# Substitutions in a nanobody against a Bacteroidota T9SS sorting protein

The target is a T9SS type A sorting domain-containing protein from a Bacteroidota bacterium.

Target sequence: MVKIYPNPTHQNLTIEGDNLKTIRITDLLGREVFRKELQPKMSRQQIELPVLHSGVYLYTIHTINDTKSGKLLIE

Starting nanobody, numbered sequentially along the chain: DVQLVESGGGLVQPGGSLRLSCAASGDTIRDYLLGWYRQAPGKQRELVATITPKGSTLYADSVKGRFTISRDNAKNTVYLQMNSLRPEDTAVYYCNADDLEDPYGEGDYWGQGTLVTVSS

Folding the sequences together gives this model.
Amino acid sequence: MVKIYPNPTHQNLTIEGDNLKTIRITDLLGREVFRKELQPKMSRQQIELPVLHSGVYLYTIHTINDTKSGKLLIE
Amino acid sequence: DVQLVESGGGLVQPGGSLRLSCAASGDTIRDYLLGWYRQAPGKQRELVATITPKGSTLYADSVKGRFTISRDNAKNTVYLQMNSLRPEDTAVYYCNADDLEDPYGEGDYWGQGTLVTVSS
Repeated sequence: MVKIYPNPTHQNLTIEGDNLKTIRITDLLGREVFRKELQPKMSRQQIELPVLHSGVYLYTIHTINDTKSGKLLIE
Repeated sequence: DVQLVESGGGLVQPGGSLRLSCAASGDTIRDYLLGWYRQAPGKQRELVATITPKGSTLYADSVKGRFTISRDNAKNTVYLQMNSLRPEDTAVYYCNADDLEDPYGEGDYWGQGTLVTVSS
């Protein structure tokens, strides 16, 4: 099961889960603003986002077997 | 679970105004990201406006200056005031409430929608 926090965030995210592969973040038009390969052996990973305009974005996290998506609020 | 019920849609002439309401039940929405989305026939659902728990607002460019989102936490309700309506605003409008602090991302709720038609 994948956790992502904090939400809202400014630039820092923590992702927890097994077999994490990638995170992708898009704006509401579907344009990619961030992508990162994750380390599948690490069940808890911290990432720093680029400076993004405040607003609502969409994240997608891929694991080996699953995909998890949701809204991310940048403030 | 949160249930959202939209109201206030209808037929209005160009240049007119409508106020949409979205009443929430099942939980207080004080700490939720709230929003209005719309979907016209044959088009994808698009963001209209959001309001954060802290009260910050964001609007689609197409509605800036004409639409206002607001929340009344005591009534557990979010509103969309739509002024200077145009035919291109015709759509089904959906209310959304998202508990962003749910780290599993499972706190995203939608209403059934209310139709707004802007036509002569």

Every structure and outcome here reflects how a prediction model sees the interface, and none comes from an experiment.

## 1. L100N and P103A

We begin in CDR3 with L100N and P103A, and computed binding goes down sharply. In the starting design, L100 lies against the target's N7, K71 and L73, while P103 rests on K3 and Y5 and forms a backbone hydrogen bond with I4. The mutant cannot be placed reliably. Lost nonpolar surface may be why, but we cannot separate the two substitutions.

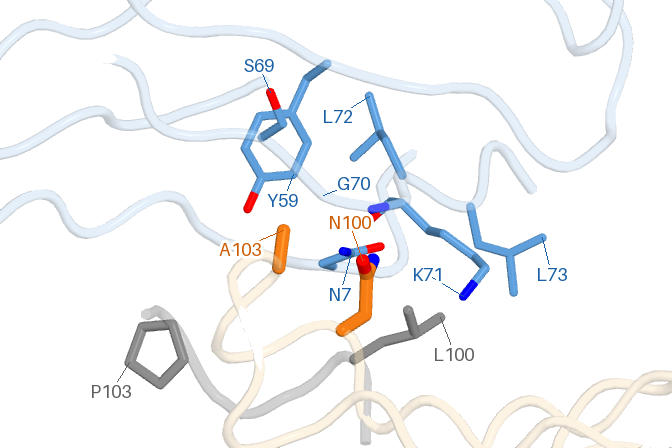
L100N and P103A overlaid on the earlier pose near target N7, K71 and L73, with old side chains gray, new ones orange and target residues blue. These views use one predicted model apiece and draw its polar contacts as dashes; only those that persist from model to model count as bonds in the text.

## 2. L100V and E101R

With L100V and E101R in CDR3, the nanobody is predicted to bind more tightly, and this becomes the current lead. The shorter V100 gives up the target's K71 and L73, stays against N7 and gains a backbone hydrogen bond to it. R101 only grazes N7 and P8. Either substitution could be responsible.

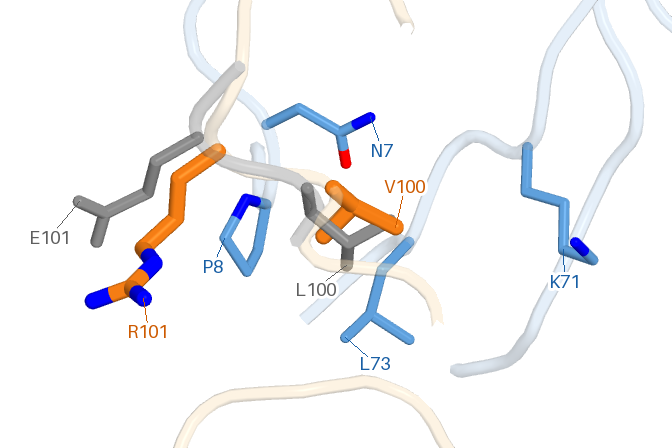
L100V and E101R with target N7, P8, K71 and L73.

## 3. N96W

N96W, in CDR3, is expected to reduce affinity greatly. Asparagine hydrogen-bonds to the target's K71, whereas tryptophan merely leans on it, and the salt bridges from the binder's D98 and D108 to that lysine disappear too. The large ring probably disrupts a whole polar network.

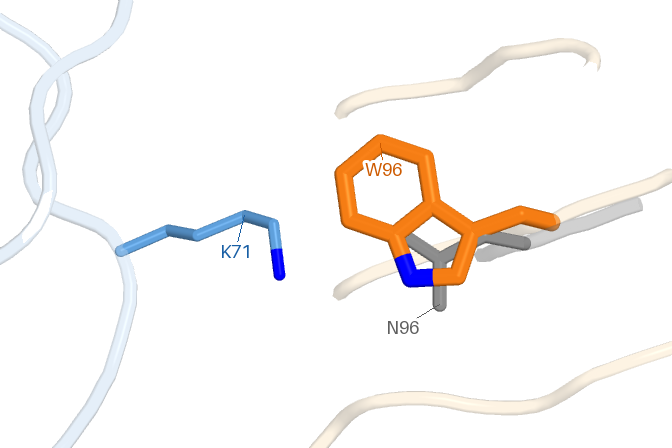
N96W beside target K71.

## 4. R101V

R101V, also in CDR3, scores far below the current lead. Arginine brushes the target's N7 and P8, and valine brushes only N7. Such faint contacts do not explain so large a drop.

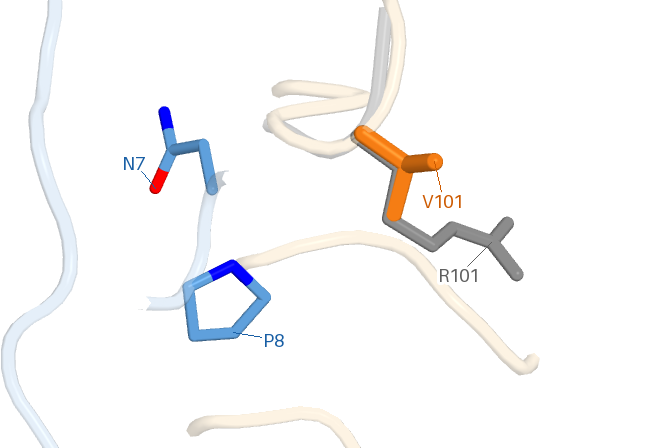
R101V near target N7 and P8.

## 5. R101V and Y104K

When R101V is paired with Y104K in CDR3, the modelled interaction gets much weaker. Y104 lies against the target's M1 and K3 and hydrogen-bonds to K3 and K68; lysine keeps none of this. The pose shifts, bringing V101 against N7, P8 and L73 but breaking the N96 bond to target K71 and the V100 bond to N7. Since R101V alone is already costly, the part played by Y104K is unclear.

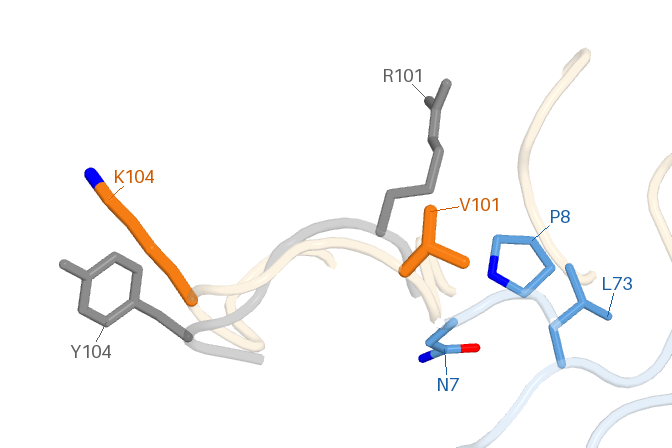
Y104K and R101V near target N7, P8 and L73, with the old binder overlaid on the new pose.

## 6. G105K

The CDR3 mutant G105K is predicted to bind more weakly. Neither residue does more than skim the target, yet two neighboring backbone hydrogen bonds vanish: P103 to target I4 and Y104 to target K68. Glycine may permit a loop shape that lysine disfavors.

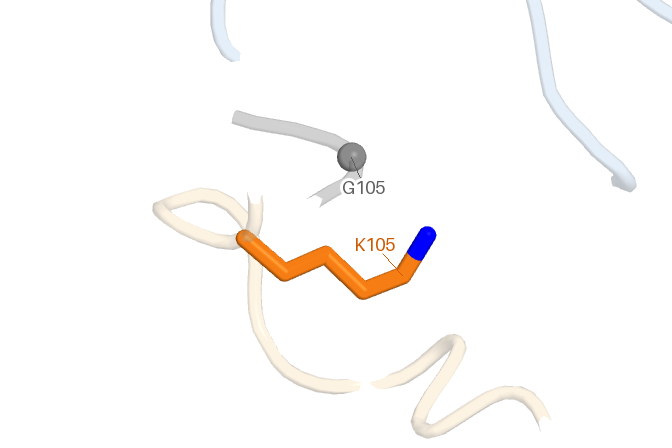
G105K with the old binder overlaid on the new pose and no target residue close enough to draw.

## 7. S56L

We move to CDR2 with S56L, and computed binding goes up. Serine has no lasting contact, while leucine reaches the target's S54, and the binder's L58 now meets target V56. The longer nonpolar side chain seems to extend the interface. We carry it into the current lead.

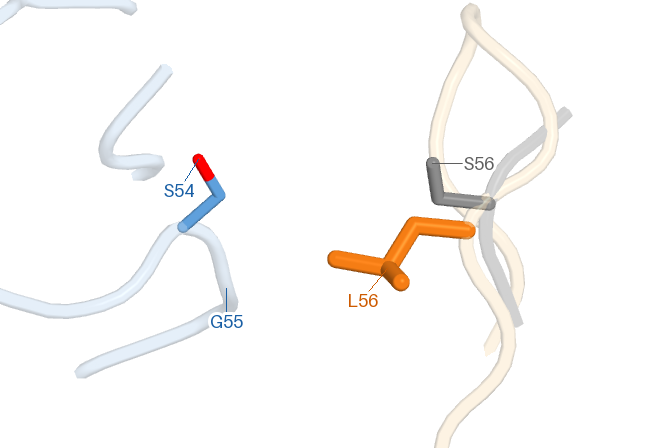
S56L beside target S54 and G55.

## 8. L58P

L58P, in CDR2, leaves predicted affinity about the same. Leucine touches the target's V56 and proline touches L28 instead, apparently an even trade of nonpolar contacts. The current lead stands.

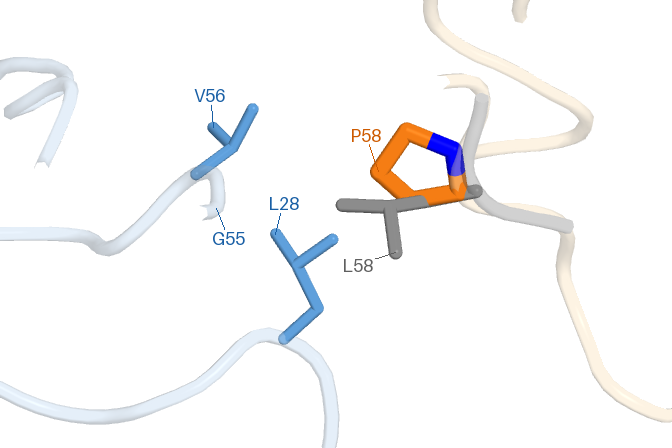
L58P with target L28, G55 and V56.

## 9. L33P and P53A

Combining L33P in CDR1 with P53A in CDR2 is expected to reduce affinity substantially. Position 33 keeps the target's V56 but loses K71, and position 53 lets go of L73. The binder's T52 and L58 also lose contacts, although V100 picks up K71 and L73. Both new side chains are smaller, and either could loosen the fit.

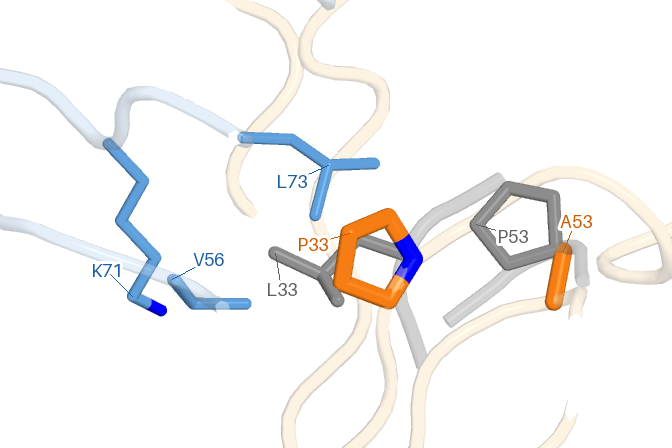
L33P and P53A with target V56, K71 and L73.

## 10. L58F and D108E

L58F in CDR2 with D108E in CDR3 scores above the current lead and replaces it. Phenylalanine sits against the target's L28, where leucine met V56, and glutamate preserves the salt bridge to K71. An aromatic ring suits a leucine partner and the longer acid has more reach, but we cannot say which matters more.

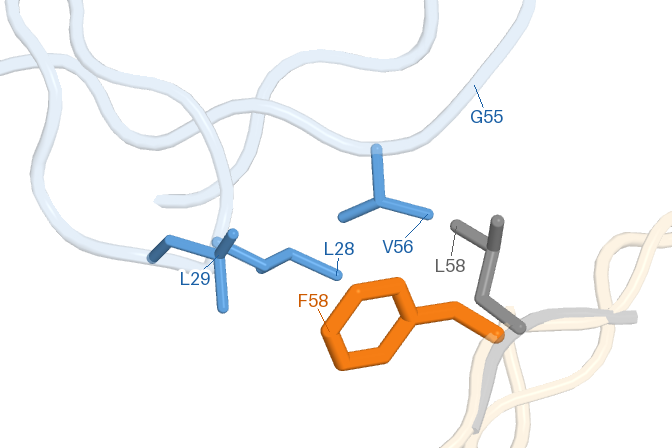
L58F with target L28, L29, G55 and V56.

## 11. V100T

With V100T in CDR3, computed binding is essentially unchanged, so valine stays. Threonine has the same branched shape, still lies against the target's N7 and hydrogen-bonds to its backbone. R101 gains a backbone bond to N7 too, while T52 loses target L73. Extra hydrogen bonding brings no net gain here.

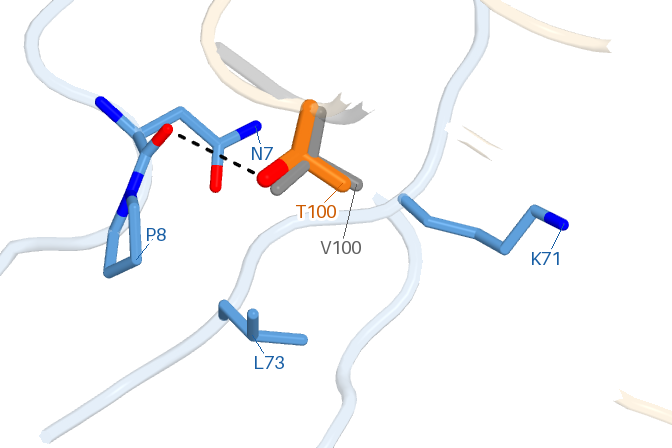
V100T with target N7, P8, K71 and L73.

## 12. P53I and E106V

For P53I in CDR2 plus E106V in CDR3, the modelled interaction gets far weaker. Proline sits against the target's L73, which isoleucine hardly reaches, and position 106 loses a faint contact with M1. Proline's rigid ring may be important, though the lost charge at 106 could also contribute.

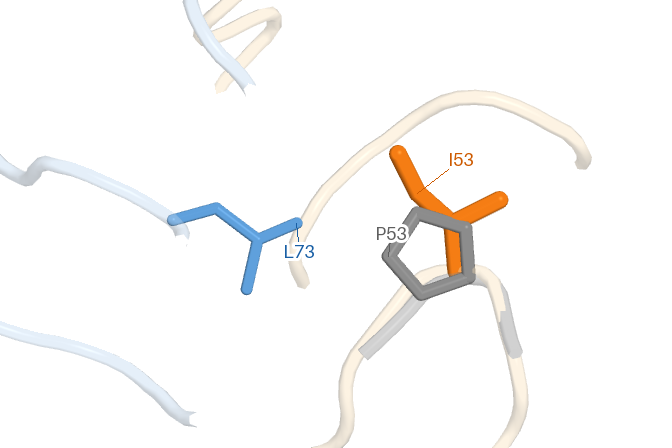
P53I beside target L73.

## 13. V100H

V100H, in CDR3, scores below the current lead. Histidine keeps the backbone bond to the target's N7 and reaches L73, and F58 gains target L29, but the binder's P53 loses its hold on L73. The ring may be competing with CDR2 for that leucine.

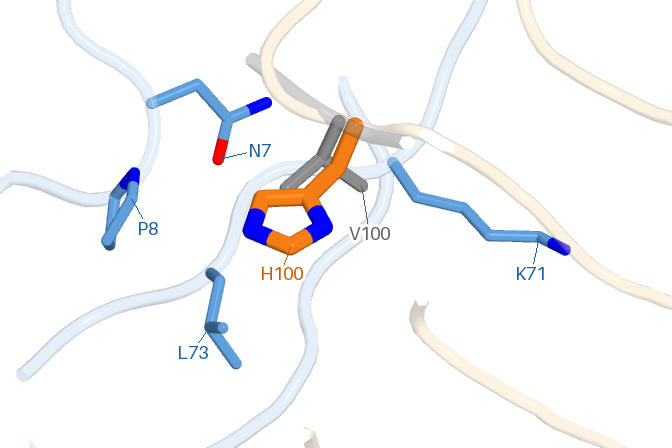
V100H with target N7, P8, K71 and L73.

## 14. L56S and F58L

Reverting CDR2 with L56S and F58L makes computed binding go down. Serine loses the target's S54, leucine still touches L28, and P53 slips off L73. This agrees with the earlier benefit of L56, without isolating the contribution of F58.

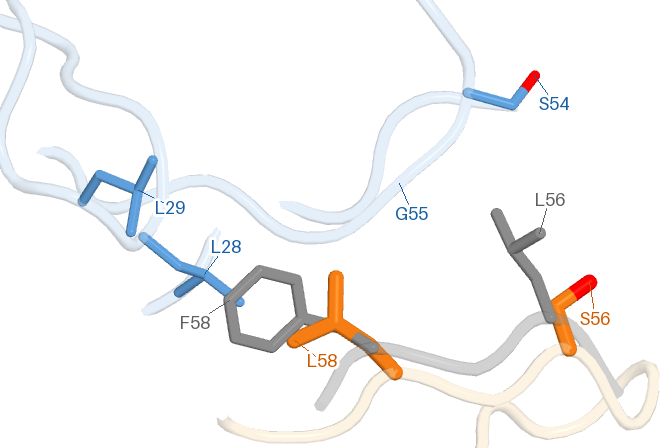
F58L and L56S with target L28, L29, S54 and G55.

## 15. D98S and P103L

The CDR3 pair D98S and P103L is expected to reduce affinity. At 98, a salt bridge to the target's K71 becomes a neutral hydrogen bond. At 103, leucine touches K3 and Y5 but lacks proline's backbone bond to I4. Either loss could account for the result.

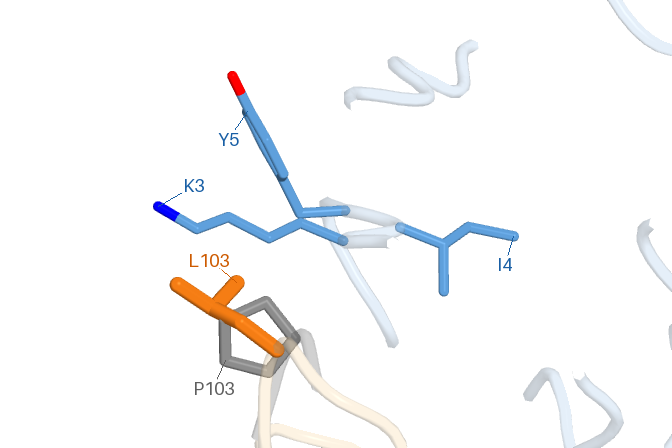
P103L with target K3, I4 and Y5.

## 16. V100S and E108R

With V100S and E108R in CDR3, the mutant scores far below the current lead. It has no dependable pose, so we can only reason from the old contacts. Serine offers the target's N7 less surface than valine, and arginine replaces an acidic partner of K71 with a charge likely to repel it.

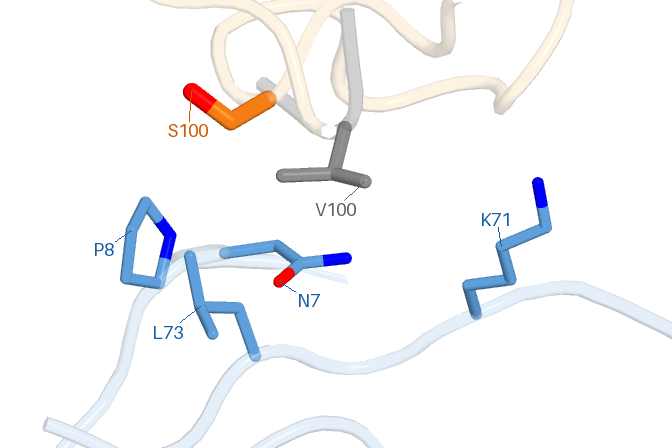
V100S overlaid on the earlier pose near target N7, P8, K71 and L73.

## 17. P53W

P53W, in CDR2, is predicted to bind much more weakly. Tryptophan keeps the target's L73 and adds P8, but the binder's K54 no longer lies against target E75, and L56 leaves S54. The bulk seems to cost its neighbors more than it contributes.

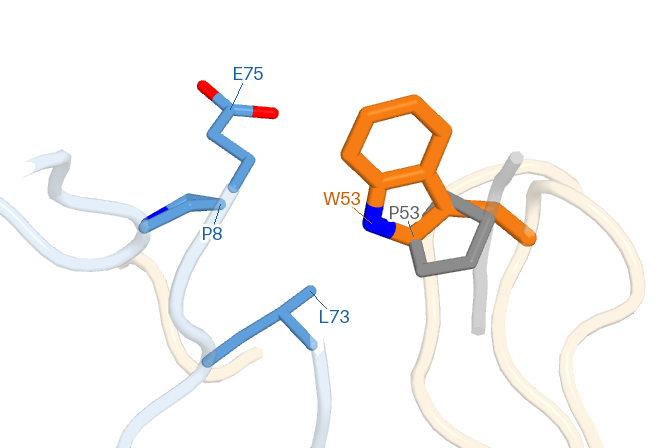
P53W with target P8, L73 and E75.

## 18. T52Y

Next door in CDR2, T52Y sends computed binding steeply down. Threonine touches the target's L73; tyrosine also covers G55 and V56 and hydrogen-bonds to their backbone. Yet K54 again loses its packing with target E75, and L56 its contact with S54, suggesting that a large ring unseats this loop.

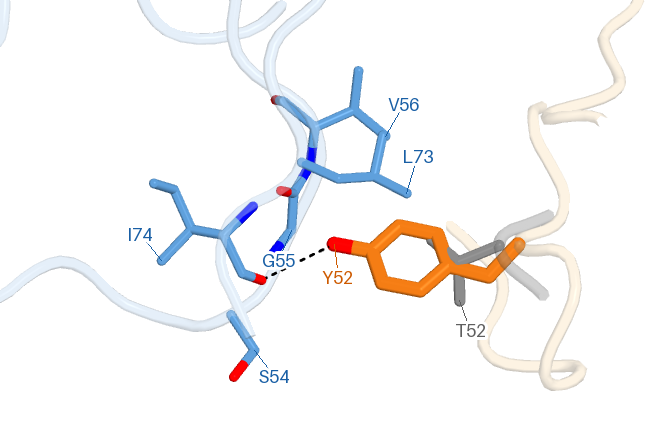
T52Y with target S54, G55, V56 and L73.

## 19. K54E and P103A

With K54E in CDR2 and P103A in CDR3, the modelled interaction gets much weaker. Lysine forms a salt bridge with the target's E75, whereas glutamate makes no lasting contact. A103 retains the backbone bond to I4 and touches K3 and Y5. That points toward the charge reversal, though neither substitution is tested alone.

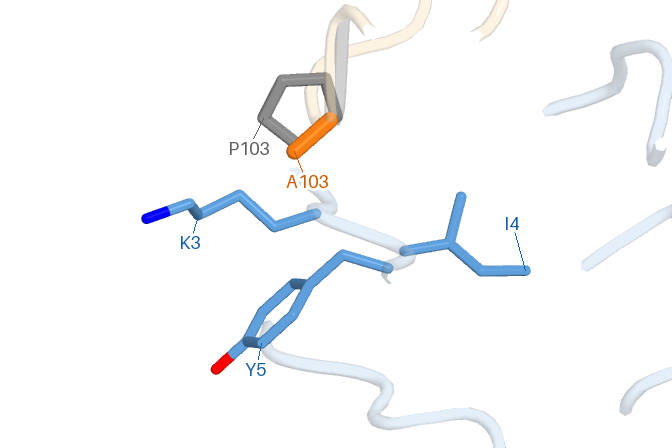
P103A with target K3, I4 and Y5.

## What the target wants

The best design carries S56L, L58F, L100V, E101R and D108E. It scores far above the start, with a confidently predicted interface.

Final sequence: DVQLVESGGGLVQPGGSLRLSCAASGDTIRDYLLGWYRQAPGKQRELVATITPKGLTFYADSVKGRFTISRDNAKNTVYLQMNSLRPEDTAVYYCNADDVRDPYGEGEYWGQGTLVTVSS

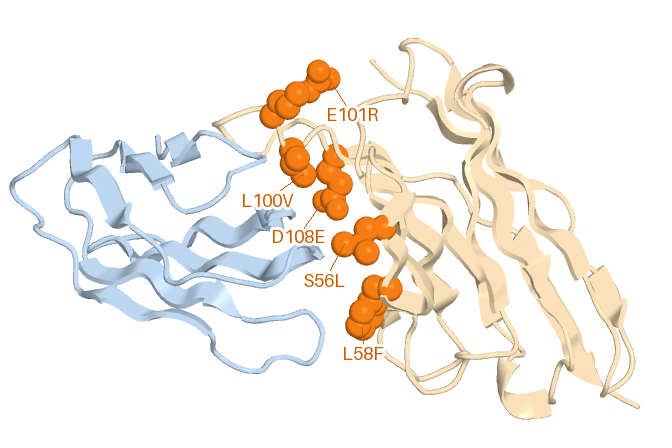
The final complex, with the target pale blue, the binder pale orange and side chains that differ from the start as orange spheres.

The predictions favor matched polar partners for two charged target residues. K71 takes a hydrogen bond from the binder's N96 and salt bridges from D98 and E108, while E75 pairs with the binder's K54.

They also favor well-fitted packing. Compact T52 and P53 meet the target's L73, and L56 reaches S54. The binder's L33 covers target V56 and K71, while framework L47 and F58 meet L28, although position 58 tolerates some variety.

In CDR3, the favored residue at 100 is small and branched, valine or threonine, beside the target's N7. P103 and Y104 lie along the target's N-terminal residues and make backbone bonds to I4 and K68. G105 and R101 are worth keeping despite their slight contacts.

The predictions disfavor large aromatic rings at 52, 53 and 96, histidine at 100, valine at 101 and lysine at 105. Charge reversals at 54 and 108 also look risky, though each appears only alongside another substitution. Above all, a new contact is not expected to help if it costs the neighboring residues theirs.